Q: The target is methionine--tRNA ligase from candidate phyla bacteria: MISIDEFKKTELKVGKVLKVEEIEGLDKLYKLTVDLGEEKPRTILAGVKQFLKPKDLKNKNIVVVANLEPKEVRGVLSEGMLLAAEDEKGQPTLISPVAKVSPGTVIR

The starting nanobody, numbered sequentially, is: QVQLVESGGGLVQPRGSLRLSCAASGFIFTILSISWYRQAPGKEREMVSTIDLDTGSTNYSDSVKGRFTISRDNAKNTVYLHMNSLKPEDTAVYYCNADTLHFGPWGQGTQVTVSS

Structure prediction before any mutation:
Amino acid sequence: MISIDEFKKTELKVGKVLKVEEIEGLDKLYKLTVDLGEEKPRTILAGVKQFLKPKDLKNKNIVVVANLEPKEVRGVLSEGMLLAAEDEKGQPTLISPVAKVSPGTVIR
Amino acid sequence: QVQLVESGGGLVQPRGSLRLSCAASGFIFTILSISWYRQAPGKEREMVSTIDLDTGSTNYSDSVKGRFTISRDNAKNTVYLHMNSLKPEDTAVYYCNADTLHFGPWGQGTQVTVSS
């Protein structure tokens, strides 16, 4: 079990996916441009390419862990983590607000 | 979470061969690479081999190049370490580790013992 103070260290925000790009030679990763209500959108890598099409992501609201240490993969700096659930077939499904909220909305 | 289970260890004579398996389950779509590490008694854990599950690229430590081969079976969500020309200095507990971009789960390990 974790304390509420430990959980509060995690920053979860609604992001809006502005662009979905493929990275040449990578079969698992999309490069997402994500609006988090900040001055500039972020780049976030997501391991959902084998299961989701760009249309399943573009213009969608997603849940982002916004305060992870950035990680560089193949020269691309990933500035957050998209949250997904695993369905009964072991495939990713996106987590999104049921109703419309703005990019950058804090999730508690 | 991703879970990893190693198997295939055992006692083997010098110059013998073994195949280790690393079976992955849970959130496997998050796994970017799988690496084998080993730890001999009284020594630090060291990298043995890595396979990038996105590109298929493989890497080996100098101590195992030409003797060990890493491979994958995507249908079984399993990575293998084929160990040939085994030497007493290959004796160790072998662990697999998954890089999921943000998490790095480990298996429990499998013992490889090369007798003299």

A: All structures and binding effects discussed here are computed, not measured.

Q: What does Leu32Asp/Asp99Glu do to the binder?

A: It scores far below the starting design, which remains the baseline. Originally, Leu32 rests against target Leu29, and Asp99 forms a salt bridge with target Lys71. The variant has no reliable predicted pose, and neither mutation can be singled out.

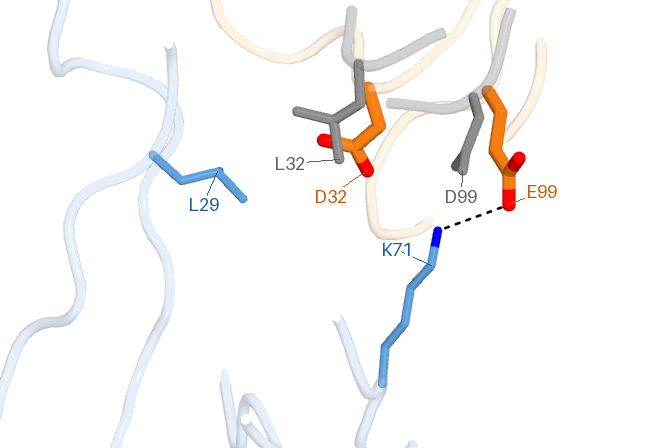
Leu32Asp/Asp99Glu near target Leu29 and Lys71, with old side chains gray, new ones orange and target residues blue. Here and below, any dashes link polar atoms that lie close in one sampled model; the text follows the consensus of the predictions, so the two can differ.

Q: What about Phe27Tyr/Asp52Gly?

A: The predicted effect is strongly negative. In the baseline, Phe27 meets target Glu86 through packing and a backbone hydrogen bond, while Asp52 pairs with target Arg74. Glycine cannot keep that salt bridge, a possible cause, but the variant's placement is uncertain.

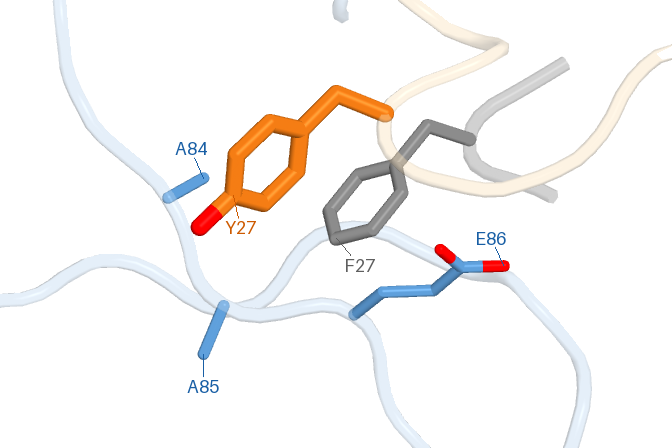
Phe27Tyr beside target Ala84, Ala85 and Glu86.

Q: And His102Tyr/Phe103Asp, in CDR3?

A: This pair outperforms the baseline in silico and replaces it. Tyr102 lies against target Leu68 and Met81, as histidine did. Position 103 gives up target Met81 and only grazes Lys71, while binder Leu101 loses its backbone hydrogen bond to that lysine. These contacts leave the gain unexplained.

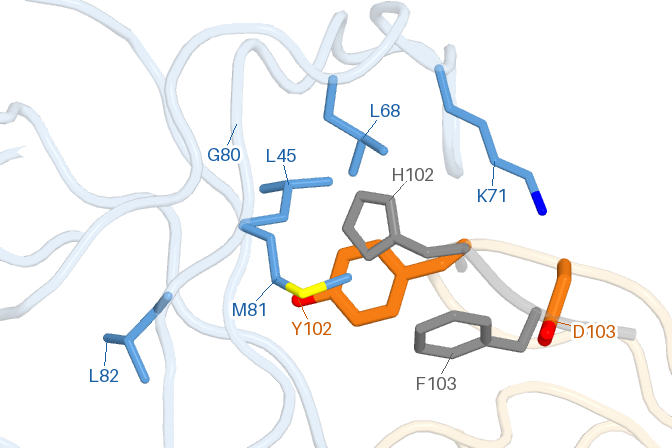
His102Tyr/Phe103Asp with target Leu68, Lys71 and Met81.

Q: How does Leu101Trp fare?

A: By the model, it is much less likely to bind. Leu101 nestles against target Leu29 and Ala46. No dependable pose emerges with tryptophan, whose double ring may be too bulky for this hydrophobic patch.

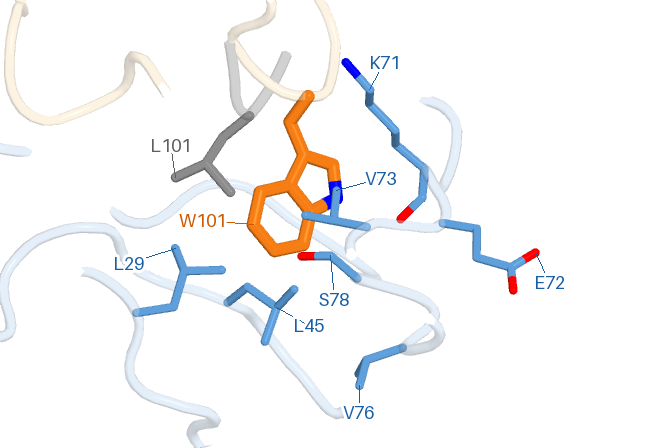
Leu101Trp overlaid on the earlier pose, near target Leu29, Leu45 and Val73.

Q: What happens with Asp54Gly/Tyr102His?

A: It is expected to hurt. Asp54, in CDR2, sits against target Leu26, Asp27 and Lys28, hydrogen bonding to the backbone of Asp27 and Lys28. Glycine hardly reaches that loop. His102 keeps target Met81 but loses Leu68, so either mutation could contribute.

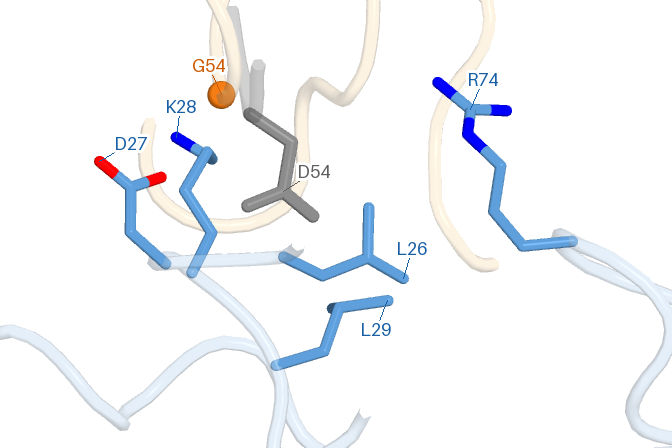
Asp54Gly beside target Leu26, Asp27 and Lys28.

Q: And Ile28Met, in CDR1?

A: It scores about level with the baseline and is not kept. Ile28 only brushes target Lys28 and Glu86. Met28 gains a backbone hydrogen bond to target Lys28, and binder Leu32 gains one to target Arg74, without evident benefit.

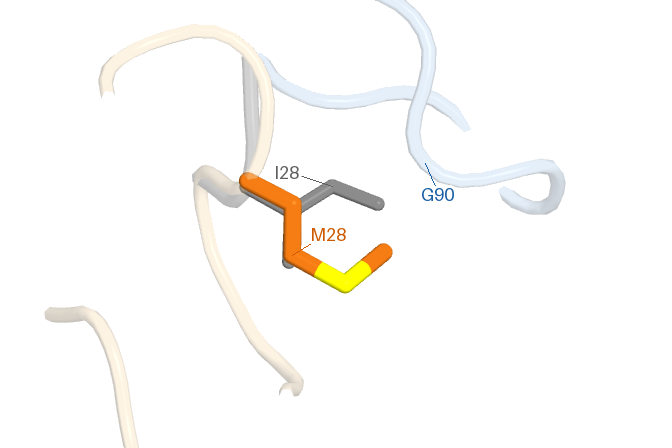
Ile28Met near target Gly90.

Q: What does Gly26Ala/Phe27Val do?

A: It underperforms in silico. Position 26 still skims target Glu86, and Val27 retains the backbone hydrogen bond to it but lacks phenylalanine's packing. Valine's branching or the loss of glycine's flexibility might strain the loop.

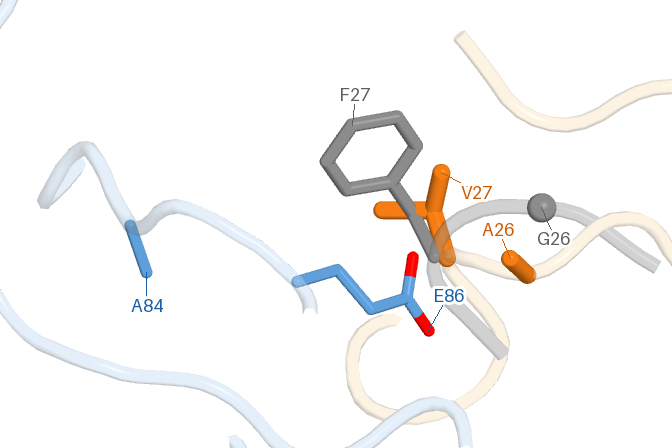
Gly26Ala/Phe27Val near target Ala84 and Glu86.

Q: How about Asp52Gln/Tyr102Asp?

A: That variant scores far below the baseline. It cannot be placed with confidence, but chemistry suggests possible costs. Glutamine removes the charge that pairs with target Arg74, and aspartate puts a charge where tyrosine's ring covered hydrophobic target Leu68 and Met81.

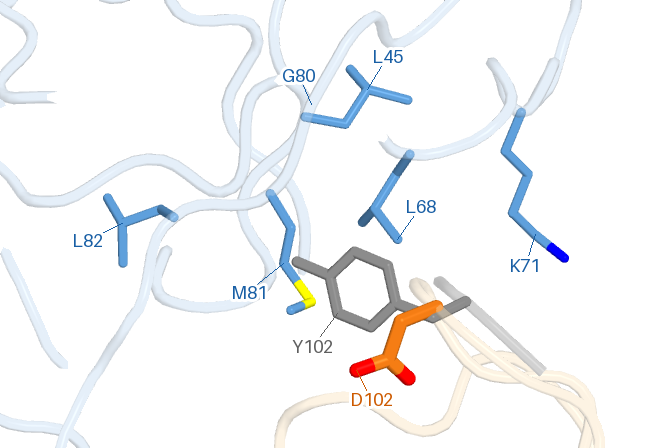
Tyr102Asp with target Leu68 and Met81.

Q: What is the effect of Phe29Pro?

A: The predicted effect is negative. Phe29 contacts target Pro92, whereas the proline contacts target Phe51. Backbone hydrogen bonds from binder Phe27 to target Glu86 and from binder Ile31 to target Lys28 disappear, suggesting that proline distorts CDR1.

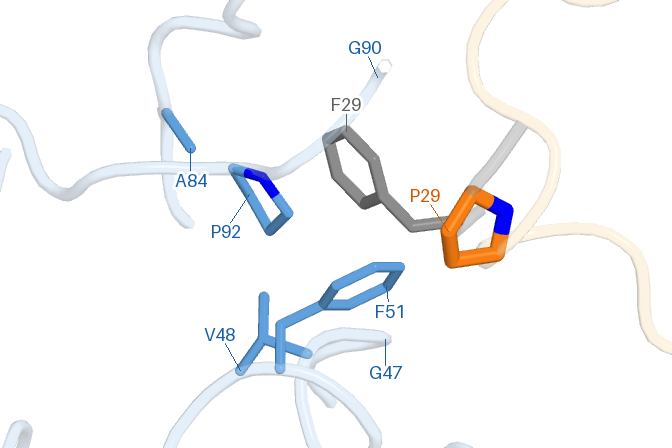
Phe29Pro near target Phe51 and Pro92.

Q: And Thr55Ile?

A: The prediction is essentially unchanged, so threonine stays. Thr55 lightly touches target Gly25 and Leu26, while isoleucine settles against Leu26. Binder Asp54 also ends up near the like charge of target Asp27, which may offset the added packing.

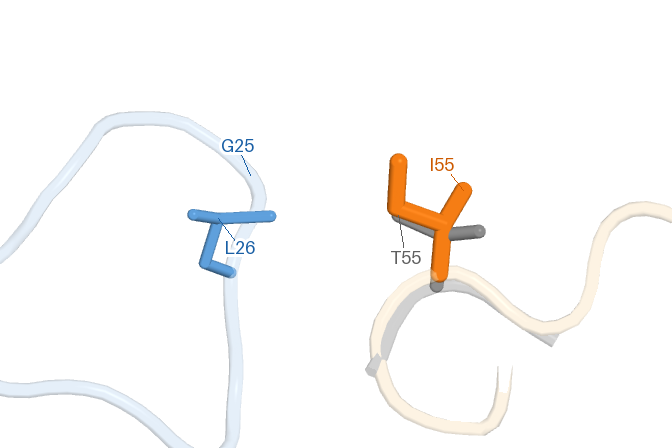
Thr55Ile beside target Gly25 and Leu26.

Q: What about Phe29Trp?

A: It is more likely to bind, by the model, and becomes the baseline. Where phenylalanine leaned on target Pro92, tryptophan spans Phe51, Ala84, Glu86, Gln91 and Pro92. The larger ring probably fills this partly hydrophobic surface more completely.

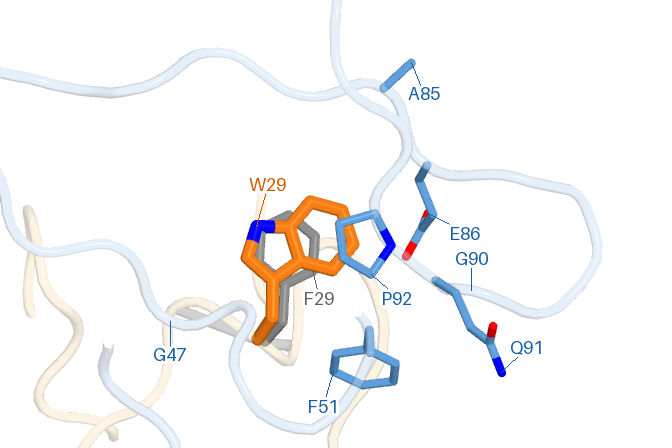
Phe29Trp among target Phe51, Glu86, Gln91 and Pro92.

Q: How does Phe27Asn/Asp54Ser compare?

A: It scores below the new baseline. Asn27 loses the backbone hydrogen bond to target Glu86 and finds no lasting contact. Ser54 still touches target Lys28 but lacks aspartate's hydrogen bonds to that loop. Binder Trp29 also loses target Phe51 and Gln91, so the cost may be shared.

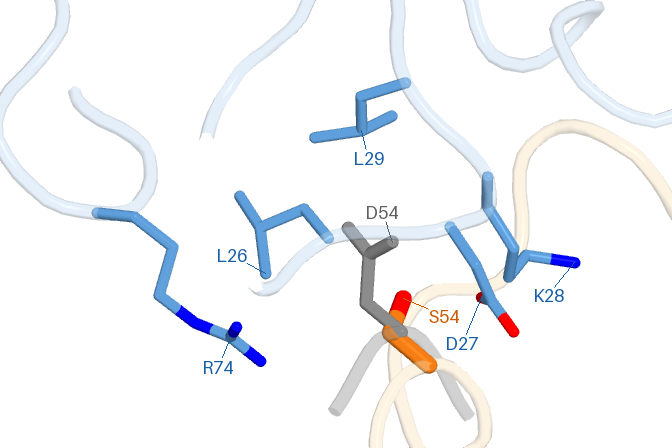
Asp54Ser near target Leu26, Asp27 and Lys28.

Q: And Gly26Pro/Thr55Val?

A: The predicted effect is roughly neutral, and the baseline stands. Before and after, position 26 only grazes target Glu86, and position 55 skims target Gly25 and Leu26. Their peripheral placement may explain why these mutations are tolerated.

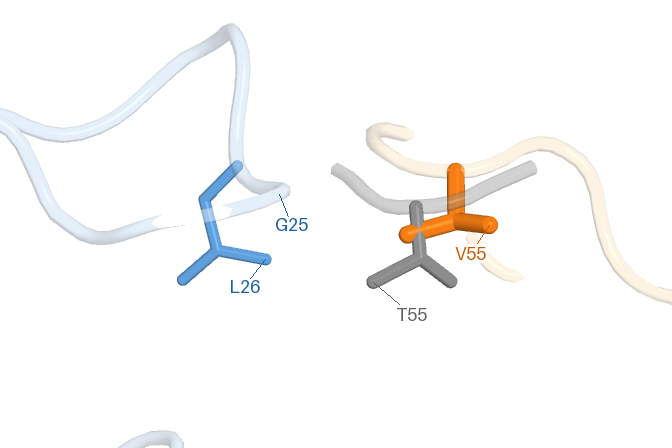
Thr55Val beside target Gly25 and Leu26.

Q: What comes of Trp29Ile/Tyr102Gln?

A: It underperforms badly in silico. Trp29's broad contact around target Phe51 and Pro92 and Tyr102's contact with target Met81 both involve aromatic residues. Replacing them plausibly removes important packing, though there is no trustworthy pose to confirm it.

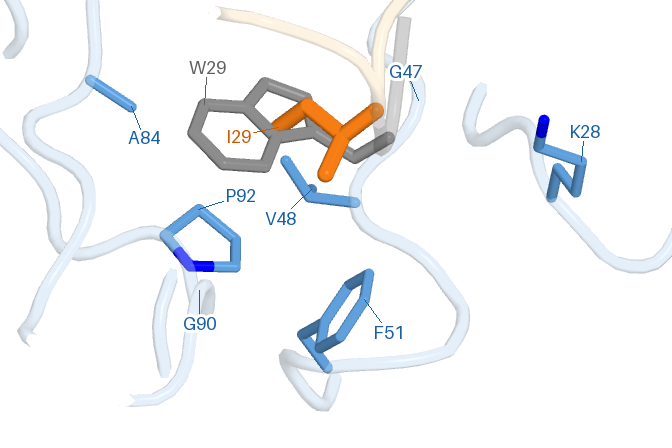
Trp29Ile near target Val48, Phe51 and Pro92.

Q: What about Gly26Tyr/Asp54Phe?

A: This is expected to hurt greatly, and the model cannot settle on a pose. Gly26 scarcely meets target Glu86, whereas Asp54 hydrogen bonds to the backbone of target Asp27 and Lys28. A phenyl ring cannot supply those bonds, though tyrosine's bulk may also matter.

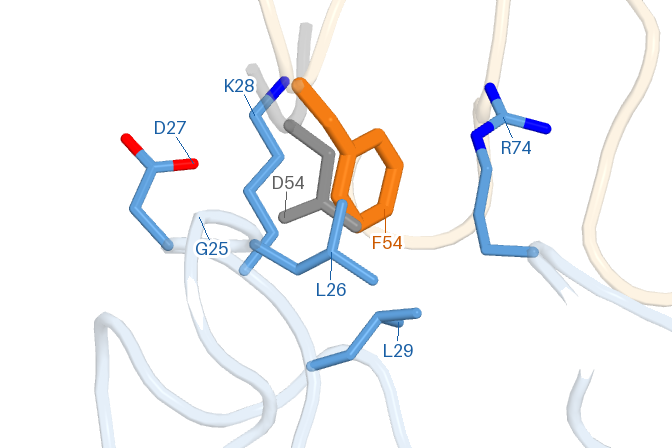
Asp54Phe beside target Leu26, Asp27 and Lys28.

Q: And Gly26Thr/Tyr102Phe?

A: It scores far below the baseline. Thr26 brushes target Glu86 as glycine did, and Phe102 keeps target Met81. Binder Trp29 gains target Val48 but loses Glu86 and Gln91. These modest shifts do not explain so large a drop.

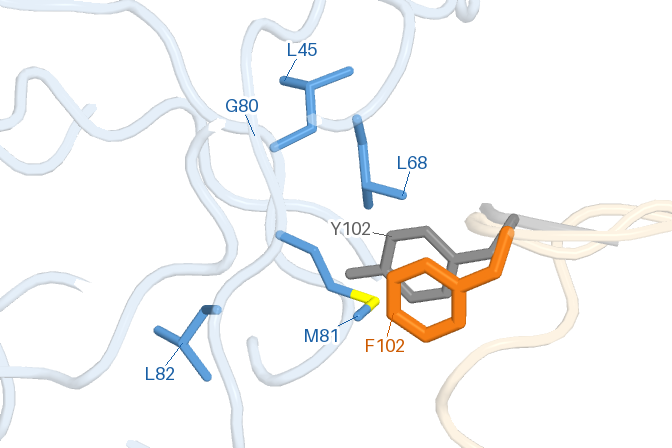
Tyr102Phe with target Leu68 and Met81.

Q: How does Phe27Ala/Asp99Glu fare?

A: It is expected to help, and both mutations join the baseline. Ala27 keeps the backbone hydrogen bond to target Glu86, which needs no ring. Glu99 loses the salt bridge to target Lys71 and only grazes Arg74. Binder Trp29 gains target Val48 and binder Leu101 gains target Leu45, while binder Leu32 loses target Val73. Better hydrophobic seating may be responsible, but neither mutation is tested alone.

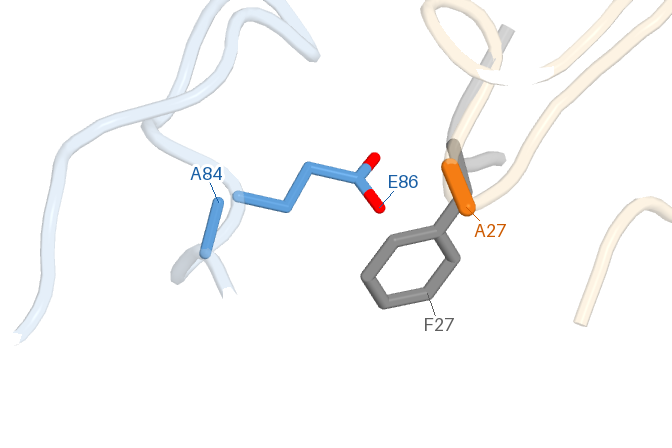
Phe27Ala near target Ala84 and Glu86.

Q: What does Tyr102Gly do?

A: By the model, it makes binding less likely, so tyrosine stays. Glycine gains a backbone hydrogen bond to target Lys71 but abandons Leu68 and Met81. The ring's packing appears to be worth more than that bond.

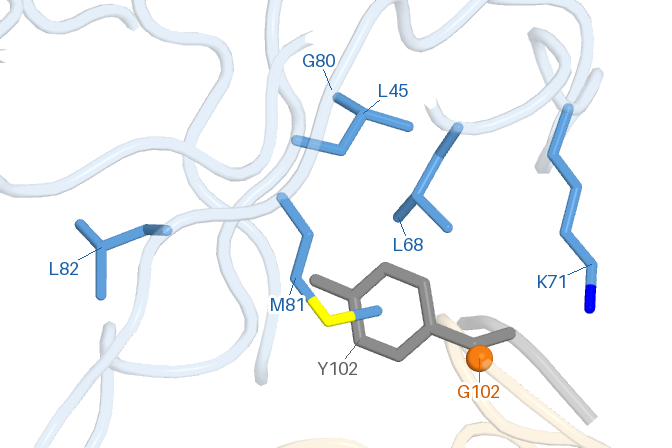
Tyr102Gly with target Leu68, Lys71 and Met81.

Q: Which design comes out best overall?

A: The one carrying Phe27Ala/Phe29Trp/Asp99Glu/His102Tyr/Phe103Asp. It scores far above the start, with a moderately confident predicted interface.

Its sequence is: QVQLVESGGGLVQPRGSLRLSCAASGAIWTILSISWYRQAPGKEREMVSTIDLDTGSTNYSDSVKGRFTISRDNAKNTVYLHMNSLKPEDTAVYYCNAETLYDGPWGQGTQVTVSS

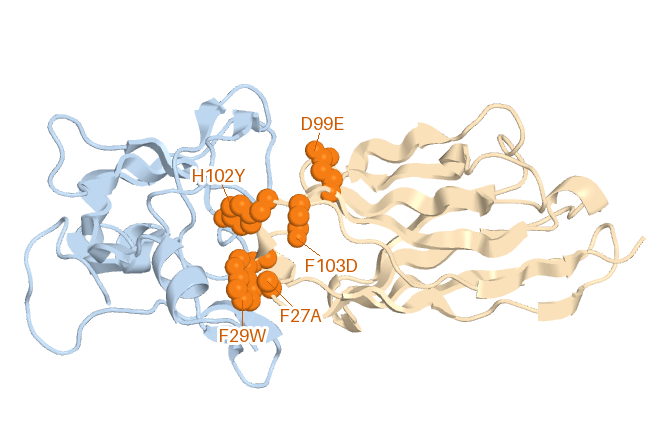
The whole final complex, with the target pale blue, the binder pale orange and side chains that differ from the start as orange spheres.

Q: What does this target want from a binder?

A: The predictions favor hydrophobic side chains sized to their sites. On the binder, that means tryptophan at 29 against target Val48, Phe51 and Pro92, leucine at 101 against target Leu29, Leu45, Ala46 and Val73, and tyrosine at 102 against target Leu68 and Met81.

They also favor keeping binder Asp52 paired with target Arg74, Asp54 bonded to the backbone of target Asp27 and Lys28, and Leu32 against target Leu29, although that evidence comes only from paired mutations. Binder positions 27, 31 and 100 contribute backbone hydrogen bonds, and alanine suffices at 27 alongside Glu99. Binder positions 28 and 55 show some tolerance.

The predictions disfavor proline at binder position 29, tryptophan at 101 and glycine at 102. Less certainly, they argue against giving up the aspartates at 52 and 54 or placing a charge against the target's hydrophobic patches.